The target was a bacterial nucleotidyltransferase.

Target sequence: MNDKLANLLPEFKRASLRFKEVMEKEPDEFIRDSAIQRFEFTFELGWKAMKACLEEKGLKVYSPKEAIRSAFQEKIISREQGEVWLKMLETGNKTTHMYNEAMVKEIYNQLAAYVETAGQLVGELS

Starting minibinder sequence: PTLEELIARVKELREQIKVAGEIEAMKLALRQAEVREQAKEAGASEETMEELQRIAEEVDVIVA

Co-folded model of the target and the binder:
Amino acid sequence: MNDKLANLLPEFKRASLRFKEVMEKEPDEFIRDSAIQRFEFTFELGWKAMKACLEEKGLKVYSPKEAIRSAFQEKIISREQGEVWLKMLETGNKTTHMYNEAMVKEIYNQLAAYVETAGQLVGELS
Amino acid sequence: PTLEELIARVKELREQIKVAGEIEAMKLALRQAEVREQAKEAGASEETMEELQRIAEEVDVIVA
Repeated sequence: MNDKLANLLPEFKRASLRFKEVMEKEPDEFIRDSAIQRFEFTFELGWKAMKACLEEKGLKVYSPKEAIRSAFQEKIISREQGEVWLKMLETGNKTTHMYNEAMVKEIYNQLAAYVETAGQLVGELS
Repeated sequence: PTLEELIARVKELREQIKVAGEIEAMKLALRQAEVREQAKEAGASEETMEELQRIAEEVDVIVA
């Protein structure tokens, strides 16, 4: 494990656990906002963990899209994991366009499916 | 699935990738790579694998 991954992994694990925790709570206006923020942190740390793994293999990536695709190509993640991470990217892109509570609820409703996949990557890298 | 079916699937996915939005094209490219590996495991000749690799390179340009 290179130094960059070793430094990221505790933060990624913490973010993943905090994301799981908030998703176990009964949703309200505040819980949904927190869940989206924790999802965003978890996603950012996840793709950067993939980036750190790729750098260990001599590959450089500079975007979440590149990180996910290359992580699949280098067998760091499976095809099924890659599809979920790409869906997480799509969901994350929507958070920049949240104009009202209906849009917040729509995004929130997608998040439960991501908790297991984020935790899976934390476990595989640990 | 037969080798012939796997090869056809790779070509079908290429055509779907050409018309898909960015994220869907990326997902389809992951599926295509998996099907290409299945073709290798099914005994595809070196010639066949070179053809499938050329398709993969075409897809790489599309999804870059």

Nothing was tested in the laboratory, and all structures and effects on binding are computed predictions.

## Round 1: V35T

In simulations of the complex, the V35T variant bound far more favorably than the starting design. Position 35 lay in the binder's second helix, and neither valine nor threonine made a lasting contact with the target. The substitution kept a small, branched side chain but exchanged a methyl group for a hydroxyl. Elsewhere, binder M26 stopped touching target R69. These contacts did not explain the gain, so any benefit was presumably indirect. The variant became the parent, the design on which further substitutions were made and against which they were compared.

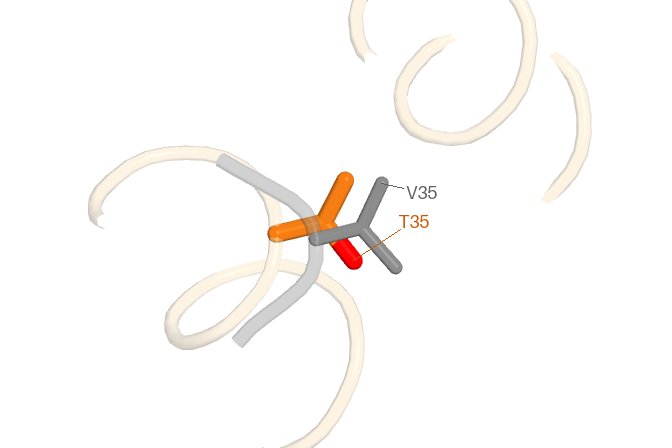
Binder substitution V35T, with no target residue near enough to draw; in the close-ups, old side chains are gray, new ones orange and target residues blue. Throughout, dashed lines are the polar contacts of just the one model drawn; the discussion ignores those that don't recur across predictions.

## Round 2: E34T

E34T was predicted to make the binder much looser than the parent. E34, in the second helix, had rested against target R79 and formed a salt bridge with it. The threonine variant could not be placed reliably on the target, so its contacts were unknown. Threonine is shorter than glutamate and uncharged, and the loss of the ion pair was a plausible cause of the decline. E34 was retained.

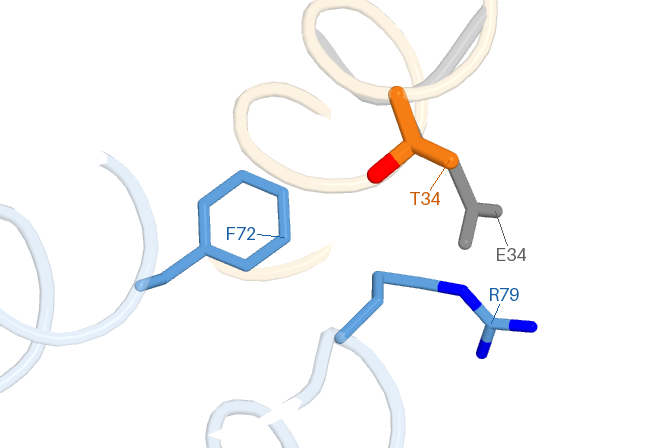
E34T superimposed on the parent's pose, with target F72 and R79.

## Round 3: Q53R

Under Q53R, predicted binding was essentially unaffected. Position 53 belonged to the binder's third helix, where neither glutamine nor arginine engaged the target consistently. The longer, positively charged side chain apparently found nothing on the target to attract or repel. The substitution was not carried forward.

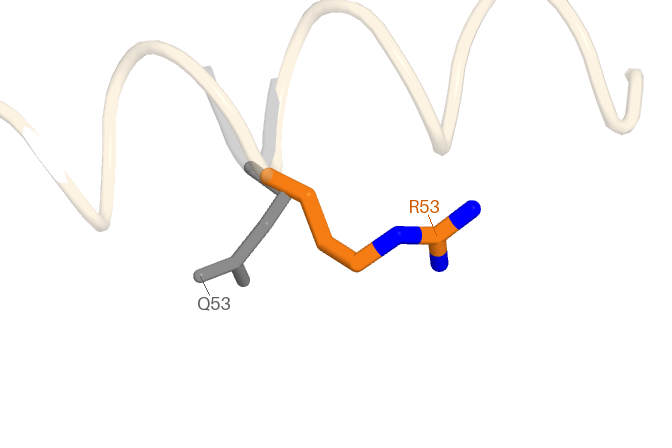
Q53R, with no target residue within drawing distance.

## Round 4: M26W

Grafting M26W onto the parent greatly loosened its modelled grip on the target. M26, in the second helix, had lain against target K65 and L86. Methionine is slender and flexible, which suits it to fitting between a leucine and the hydrocarbon stem of a lysine. With tryptophan, no dependable binding arrangement emerged, suggesting that the rigid double ring fitted this space poorly. Methionine was kept.

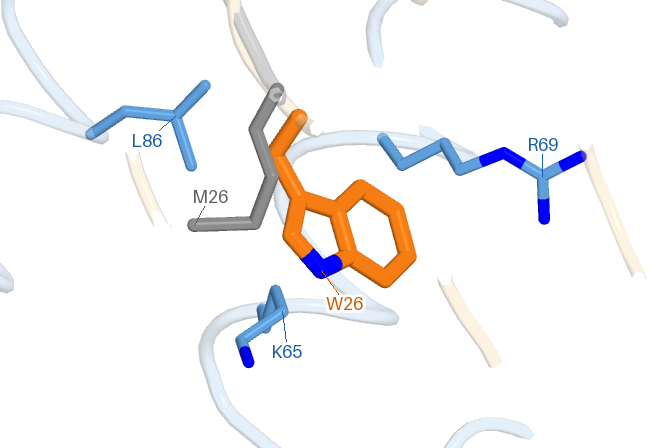
M26W beside target K65, R69 and L86.

## Round 5: I23K

For I23K, the affinity prediction was a steep decline from the parent. I23, also in the second helix, had contacted target L86 and E90, whereas the position of the lysine variant on the target was uncertain. Lysine might in principle have paired with E90, but it put a charge where a nonpolar side chain had covered L86. The result suggested that this hydrophobic contact mattered more than a possible ion pair, and I23 stayed.

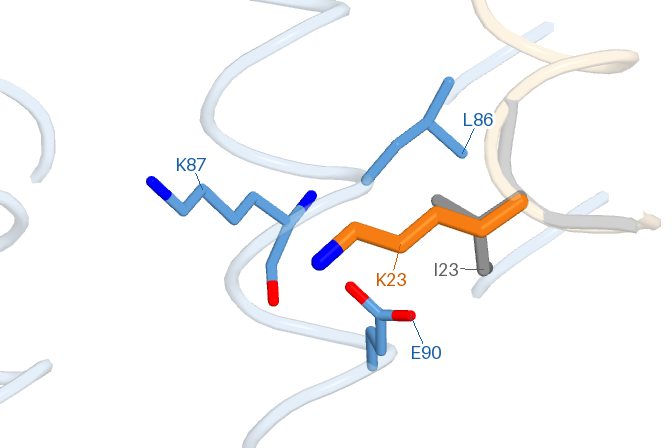
I23K overlaid on the parent's pose, with target L86, K87 and E90.

## Round 6: K27Y

Benchmarked against the parent, the K27Y variant ranked far lower for predicted binding. K27, one helical turn beyond I23, had packed against target E83 and L86, without a salt bridge to the glutamate. The tyrosine variant gave no trustworthy complex. A broad, rigid ring may have been hard to accommodate where the narrow lysine chain had lain, and the substitution was dropped.

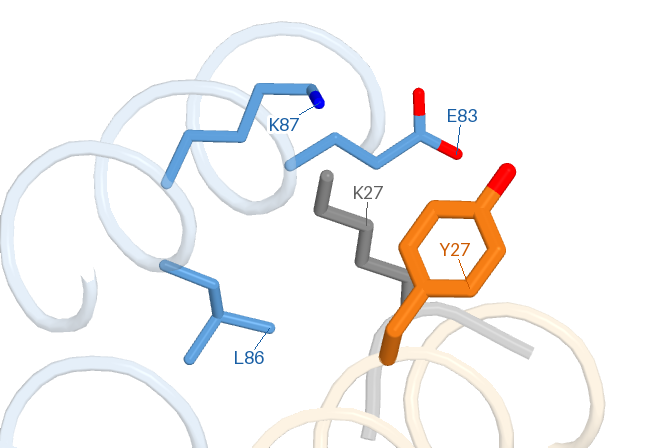
K27Y near target E83, L86 and K87.

## Round 7: L30V

The L30V variant bound much less favorably than the parent in simulations. L30 sat in the middle of the second helix's binding face, against target F72, G82, E83 and L86. Because glycine has no side chain, G82 probably left a hollow that leucine could fill between F72 and L86. Valine is also nonpolar, but it reaches less far and favors helices less, and the variant's placement was unresolved. Hydrophobicity alone therefore seemed insufficient, and L30 was retained.

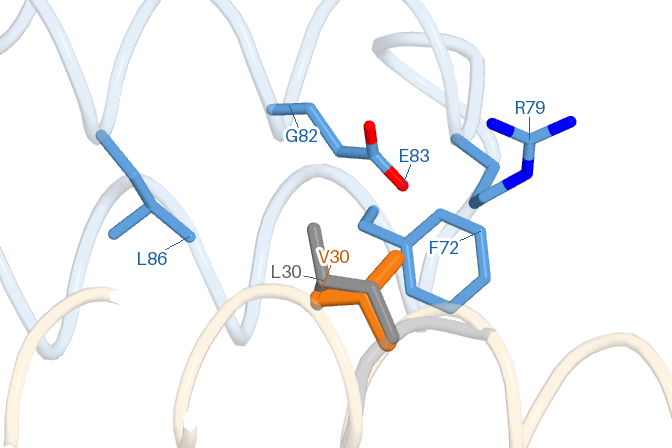
L30V superimposed on the parent's pose, with target F72, R79, G82, E83 and L86.

## Round 8: E34F

E34F was expected to leave the binder far looser than the parent. It removed the glutamate that paired with target R79, and no reliable complex was obtained. An aromatic ring can stack against arginine, but there was no sign that phenylalanine compensated in this way. As both a small polar and a large nonpolar replacement had fared poorly, the negative charge was the likely requirement. The parent was unchanged.

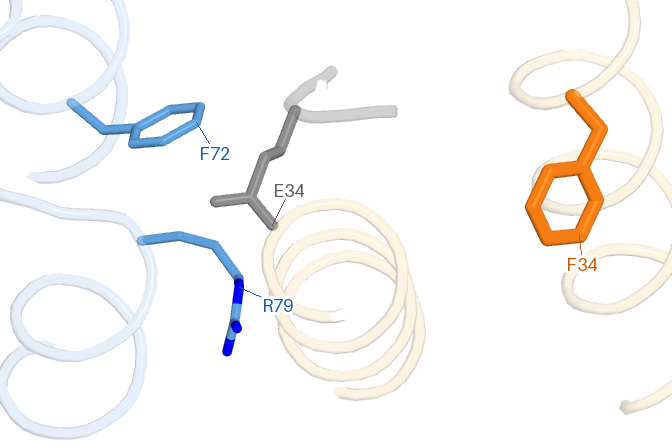
E34F overlaid on the parent's pose, with target F72 and R79.

## Round 9: K27F

Under K27F, computed binding was much worse than that of the parent. The lysine had touched target E83 and L86, while the phenylalanine variant, like the tyrosine one, had no well-defined binding mode. Phenylalanine lacks tyrosine's hydroxyl, so the shared aromatic ring was the more probable source of the trouble. K27F was set aside.

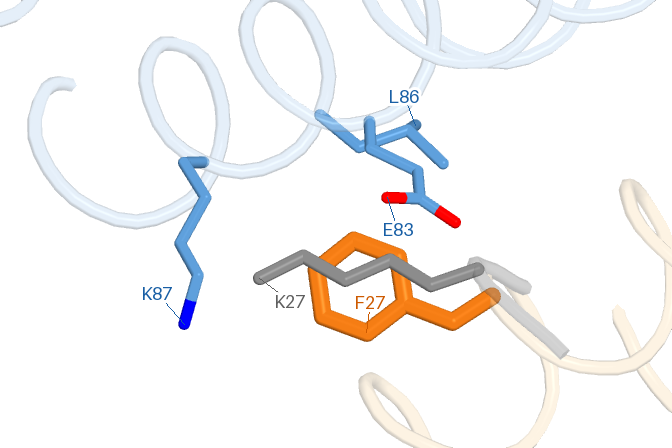
K27F alongside target E83, L86 and K87.

## Round 10: E37Y

Introducing E37Y into the parent loosened its predicted hold on the target. In the parent, E37 of the second helix formed a salt bridge with K75, in a target loop. Tyrosine only grazed that lysine, and the loss of charge pairing probably accounted for the decline. The penalty was smaller than those at position 34, consistent with a supporting role at the edge of the interface. E37 was kept.

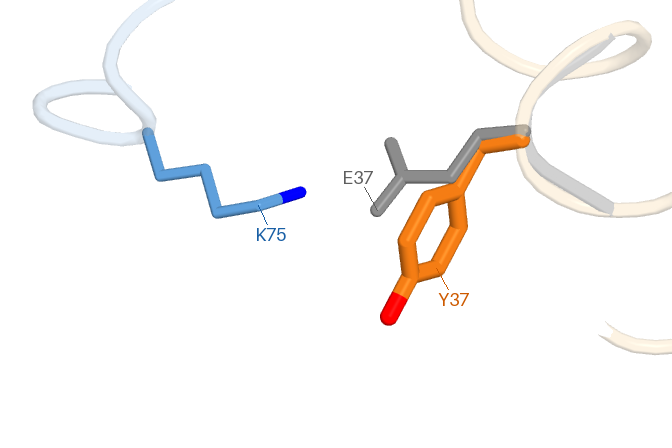
E37Y with target K75.

## Round 11: M26F

With M26F, estimated affinity fell far below that of the parent. Phenylalanine replaced the methionine lying against target K65 and L86, and the resulting complex was too uncertain to interpret. Although smaller than tryptophan, this ring was not tolerated either. Both results pointed to a need for a narrow, adaptable side chain at position 26, and methionine remained.

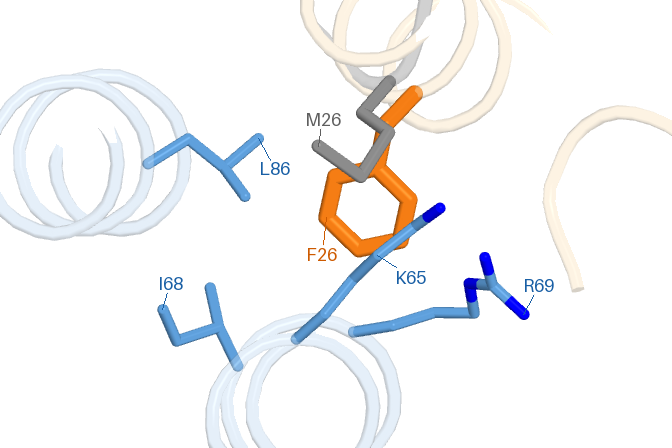
M26F among target K65, I68, R69 and L86.

## Round 12: E22M

Compared with the parent, the E22M variant ranked far lower for modelled binding. E22, in the second helix, made only a glancing contact with target K65 in the parent, though the two had formed a salt bridge in the starting design. The methionine variant could not be positioned with confidence. So light a contact did not readily explain so large a decline, but attraction between opposite charges can persist without close packing, and methionine would have removed it. E22 was retained.

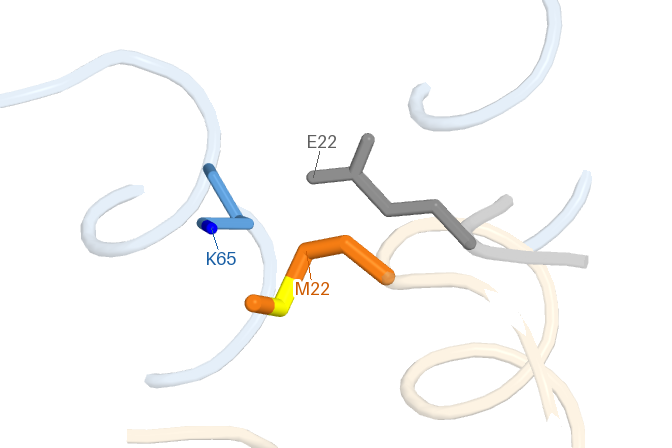
E22M with target K65.

## Round 13: I23N

In simulations, the I23N variant bound the target far less favorably than the parent did. Isoleucine had rested on target L86 and E90, and with asparagine the binder's location was unclear. Asparagine is neutral, so the earlier result with lysine was unlikely to reflect charge alone. Both replacements brought a polar group next to L86, which suggested that the site needed a hydrophobic side chain. I23 was kept.

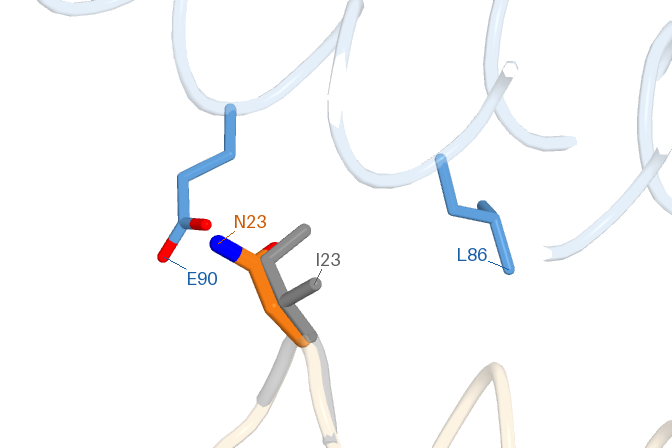
I23N superimposed on the parent's pose, with target L86 and E90.

## Round 14: E37D

E37D likely made the binder looser than the parent, according to the prediction. Aspartate preserved the salt bridge that glutamate had made with target K75, so the contacts alone did not explain the decline. Its shorter side chain may have paired with poorer geometry, and it is also less favorable in a helix. Taken with E37Y, this suggested that both the charge and the length of glutamate were useful. The substitution was discarded.

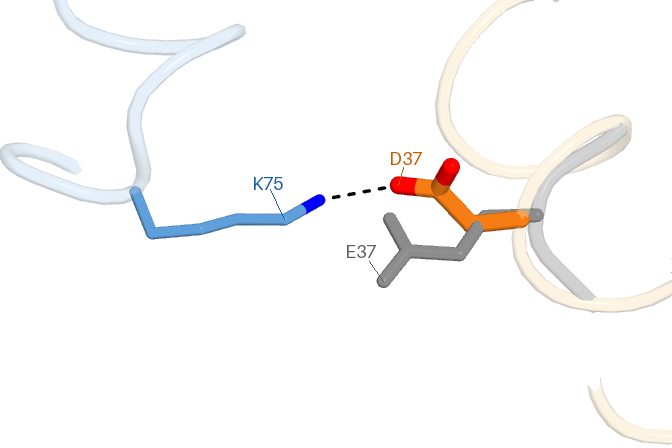
E37D with target K75.

## Round 15: L30E

Under L30E, predicted binding was far worse than for the parent. Leucine had been seated against target F72, G82, E83 and L86, and no credible arrangement was found for the glutamate variant. In the same pose, a carboxylate would have been partly buried among nonpolar groups and close to the like charge of E83. Together with L30V, this implied that the site required both nonpolar character and a leucine-like shape. L30 stayed in place.

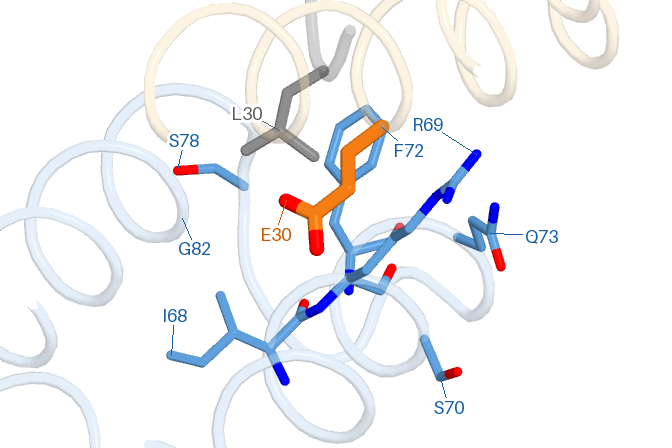
L30E overlaid on the parent's pose, with target I68, R69, S70, F72, Q73, S78 and G82.

## Round 16: L30P

Placing L30P on the parent sharply weakened its computed grip, and the variant's orientation on the target was undetermined. Like valine, proline lacks the reach with which leucine had met target F72, G82, E83 and L86. It also cannot donate a backbone hydrogen bond, so it may have distorted the helix that carried most of the interface. Leucine was again retained.

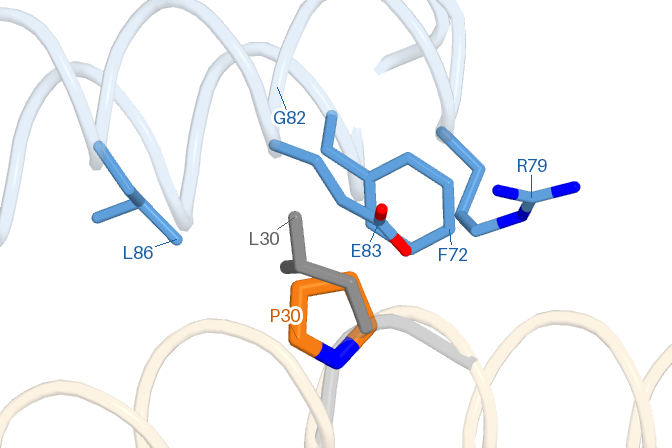
L30P superimposed on the parent's pose, with target F72, R79, G82, E83 and L86.

## Round 17: A64L

For A64L, predicted affinity dropped steeply relative to the parent. A64, the binder's last residue, lay just beyond the third helix and made a backbone hydrogen bond to target K65. Leucine instead leaned against target R69. The hydrogen bond disappeared, as did the salt bridge between binder D60 and R69. The larger side chain appeared to have rearranged this end of the interface, gaining nonpolar contact at the expense of more valuable polar interactions. A64 was kept.

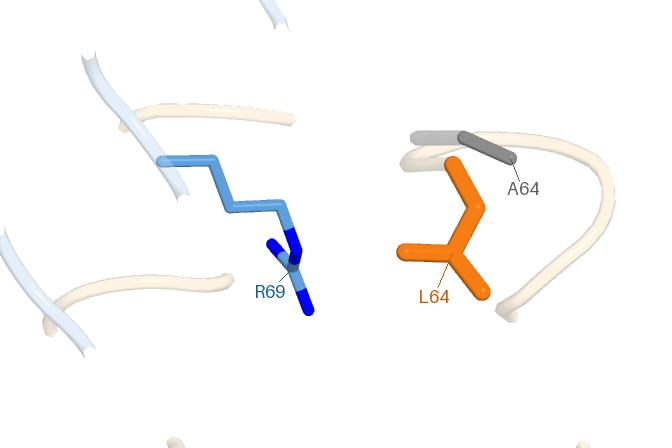
A64L with target R69.

## Round 18: K27I

Benchmarked against the parent, the K27I variant ranked higher for predicted binding. Isoleucine kept the lysine's contacts with target E83 and L86 and also packed against K87. A compact aliphatic side chain probably covered L86 and the hydrocarbon portions of its neighbors more effectively, while avoiding a positive charge near K87. The result also supported the inference that tyrosine and phenylalanine had suffered from their shape rather than from the loss of charge. K27I was carried forward.

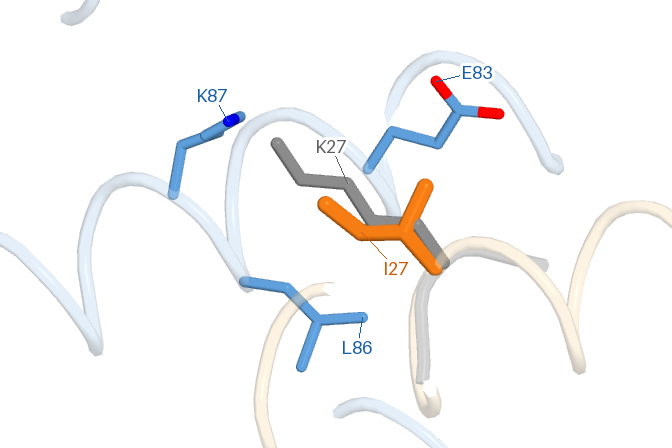
K27I with target E83, L86 and K87.

## Final design

The best design combined V35T and K27I. It was predicted to bind far better than the starting design, and its interface was modelled with confidence.

Final sequence: PTLEELIARVKELREQIKVAGEIEAMILALRQAETREQAKEAGASEETMEELQRIAEEVDVIVA

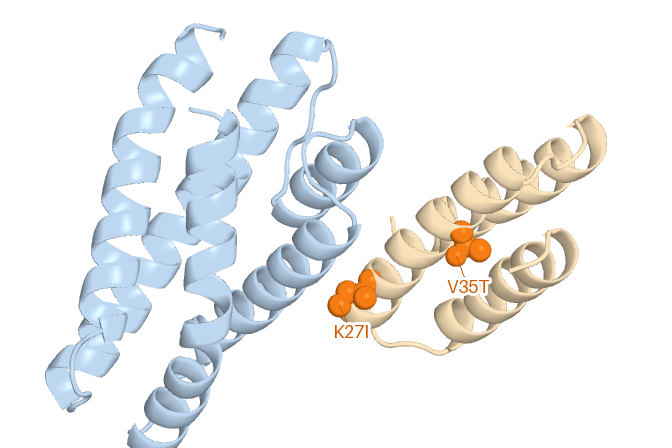
The whole final complex, with the target in pale blue, the binder in pale orange and the side chains that differ from the start as orange spheres.

## What the predictions favored

The predictions favored a helix presenting nonaromatic, hydrophobic side chains to the target surface around F72, G82 and L86. In the final design, binder I23, M26, I27 and L30 all converged on target L86, with I23 also reaching L89 and E90. Shape appeared to matter as much as hydrophobicity: the preferred residues were isoleucine at 23 and 27, flexible methionine at 26 and leucine at 30. Polar residues at 23, aromatic rings at 26 or 27, and shorter, charged or helix-breaking residues at 30 all carried large predicted penalties.

Around this core, the models favored acidic binder residues facing the target's basic ones: E22 with K65, E34 with R79 and D60 with R69. Glutamate was also preferred at 37, although its bridge to target K75 was not among the final contacts. Binder R31 paired with target E83, and binder A33 touched target F72, but neither position was varied, nor was D60. At the C-terminus, binder V63 and A64 made backbone hydrogen bonds to target K65, and the small alanine was preferred to leucine at 64. Away from the contacts, threonine was strongly favored over valine at 35, for reasons the structures did not reveal.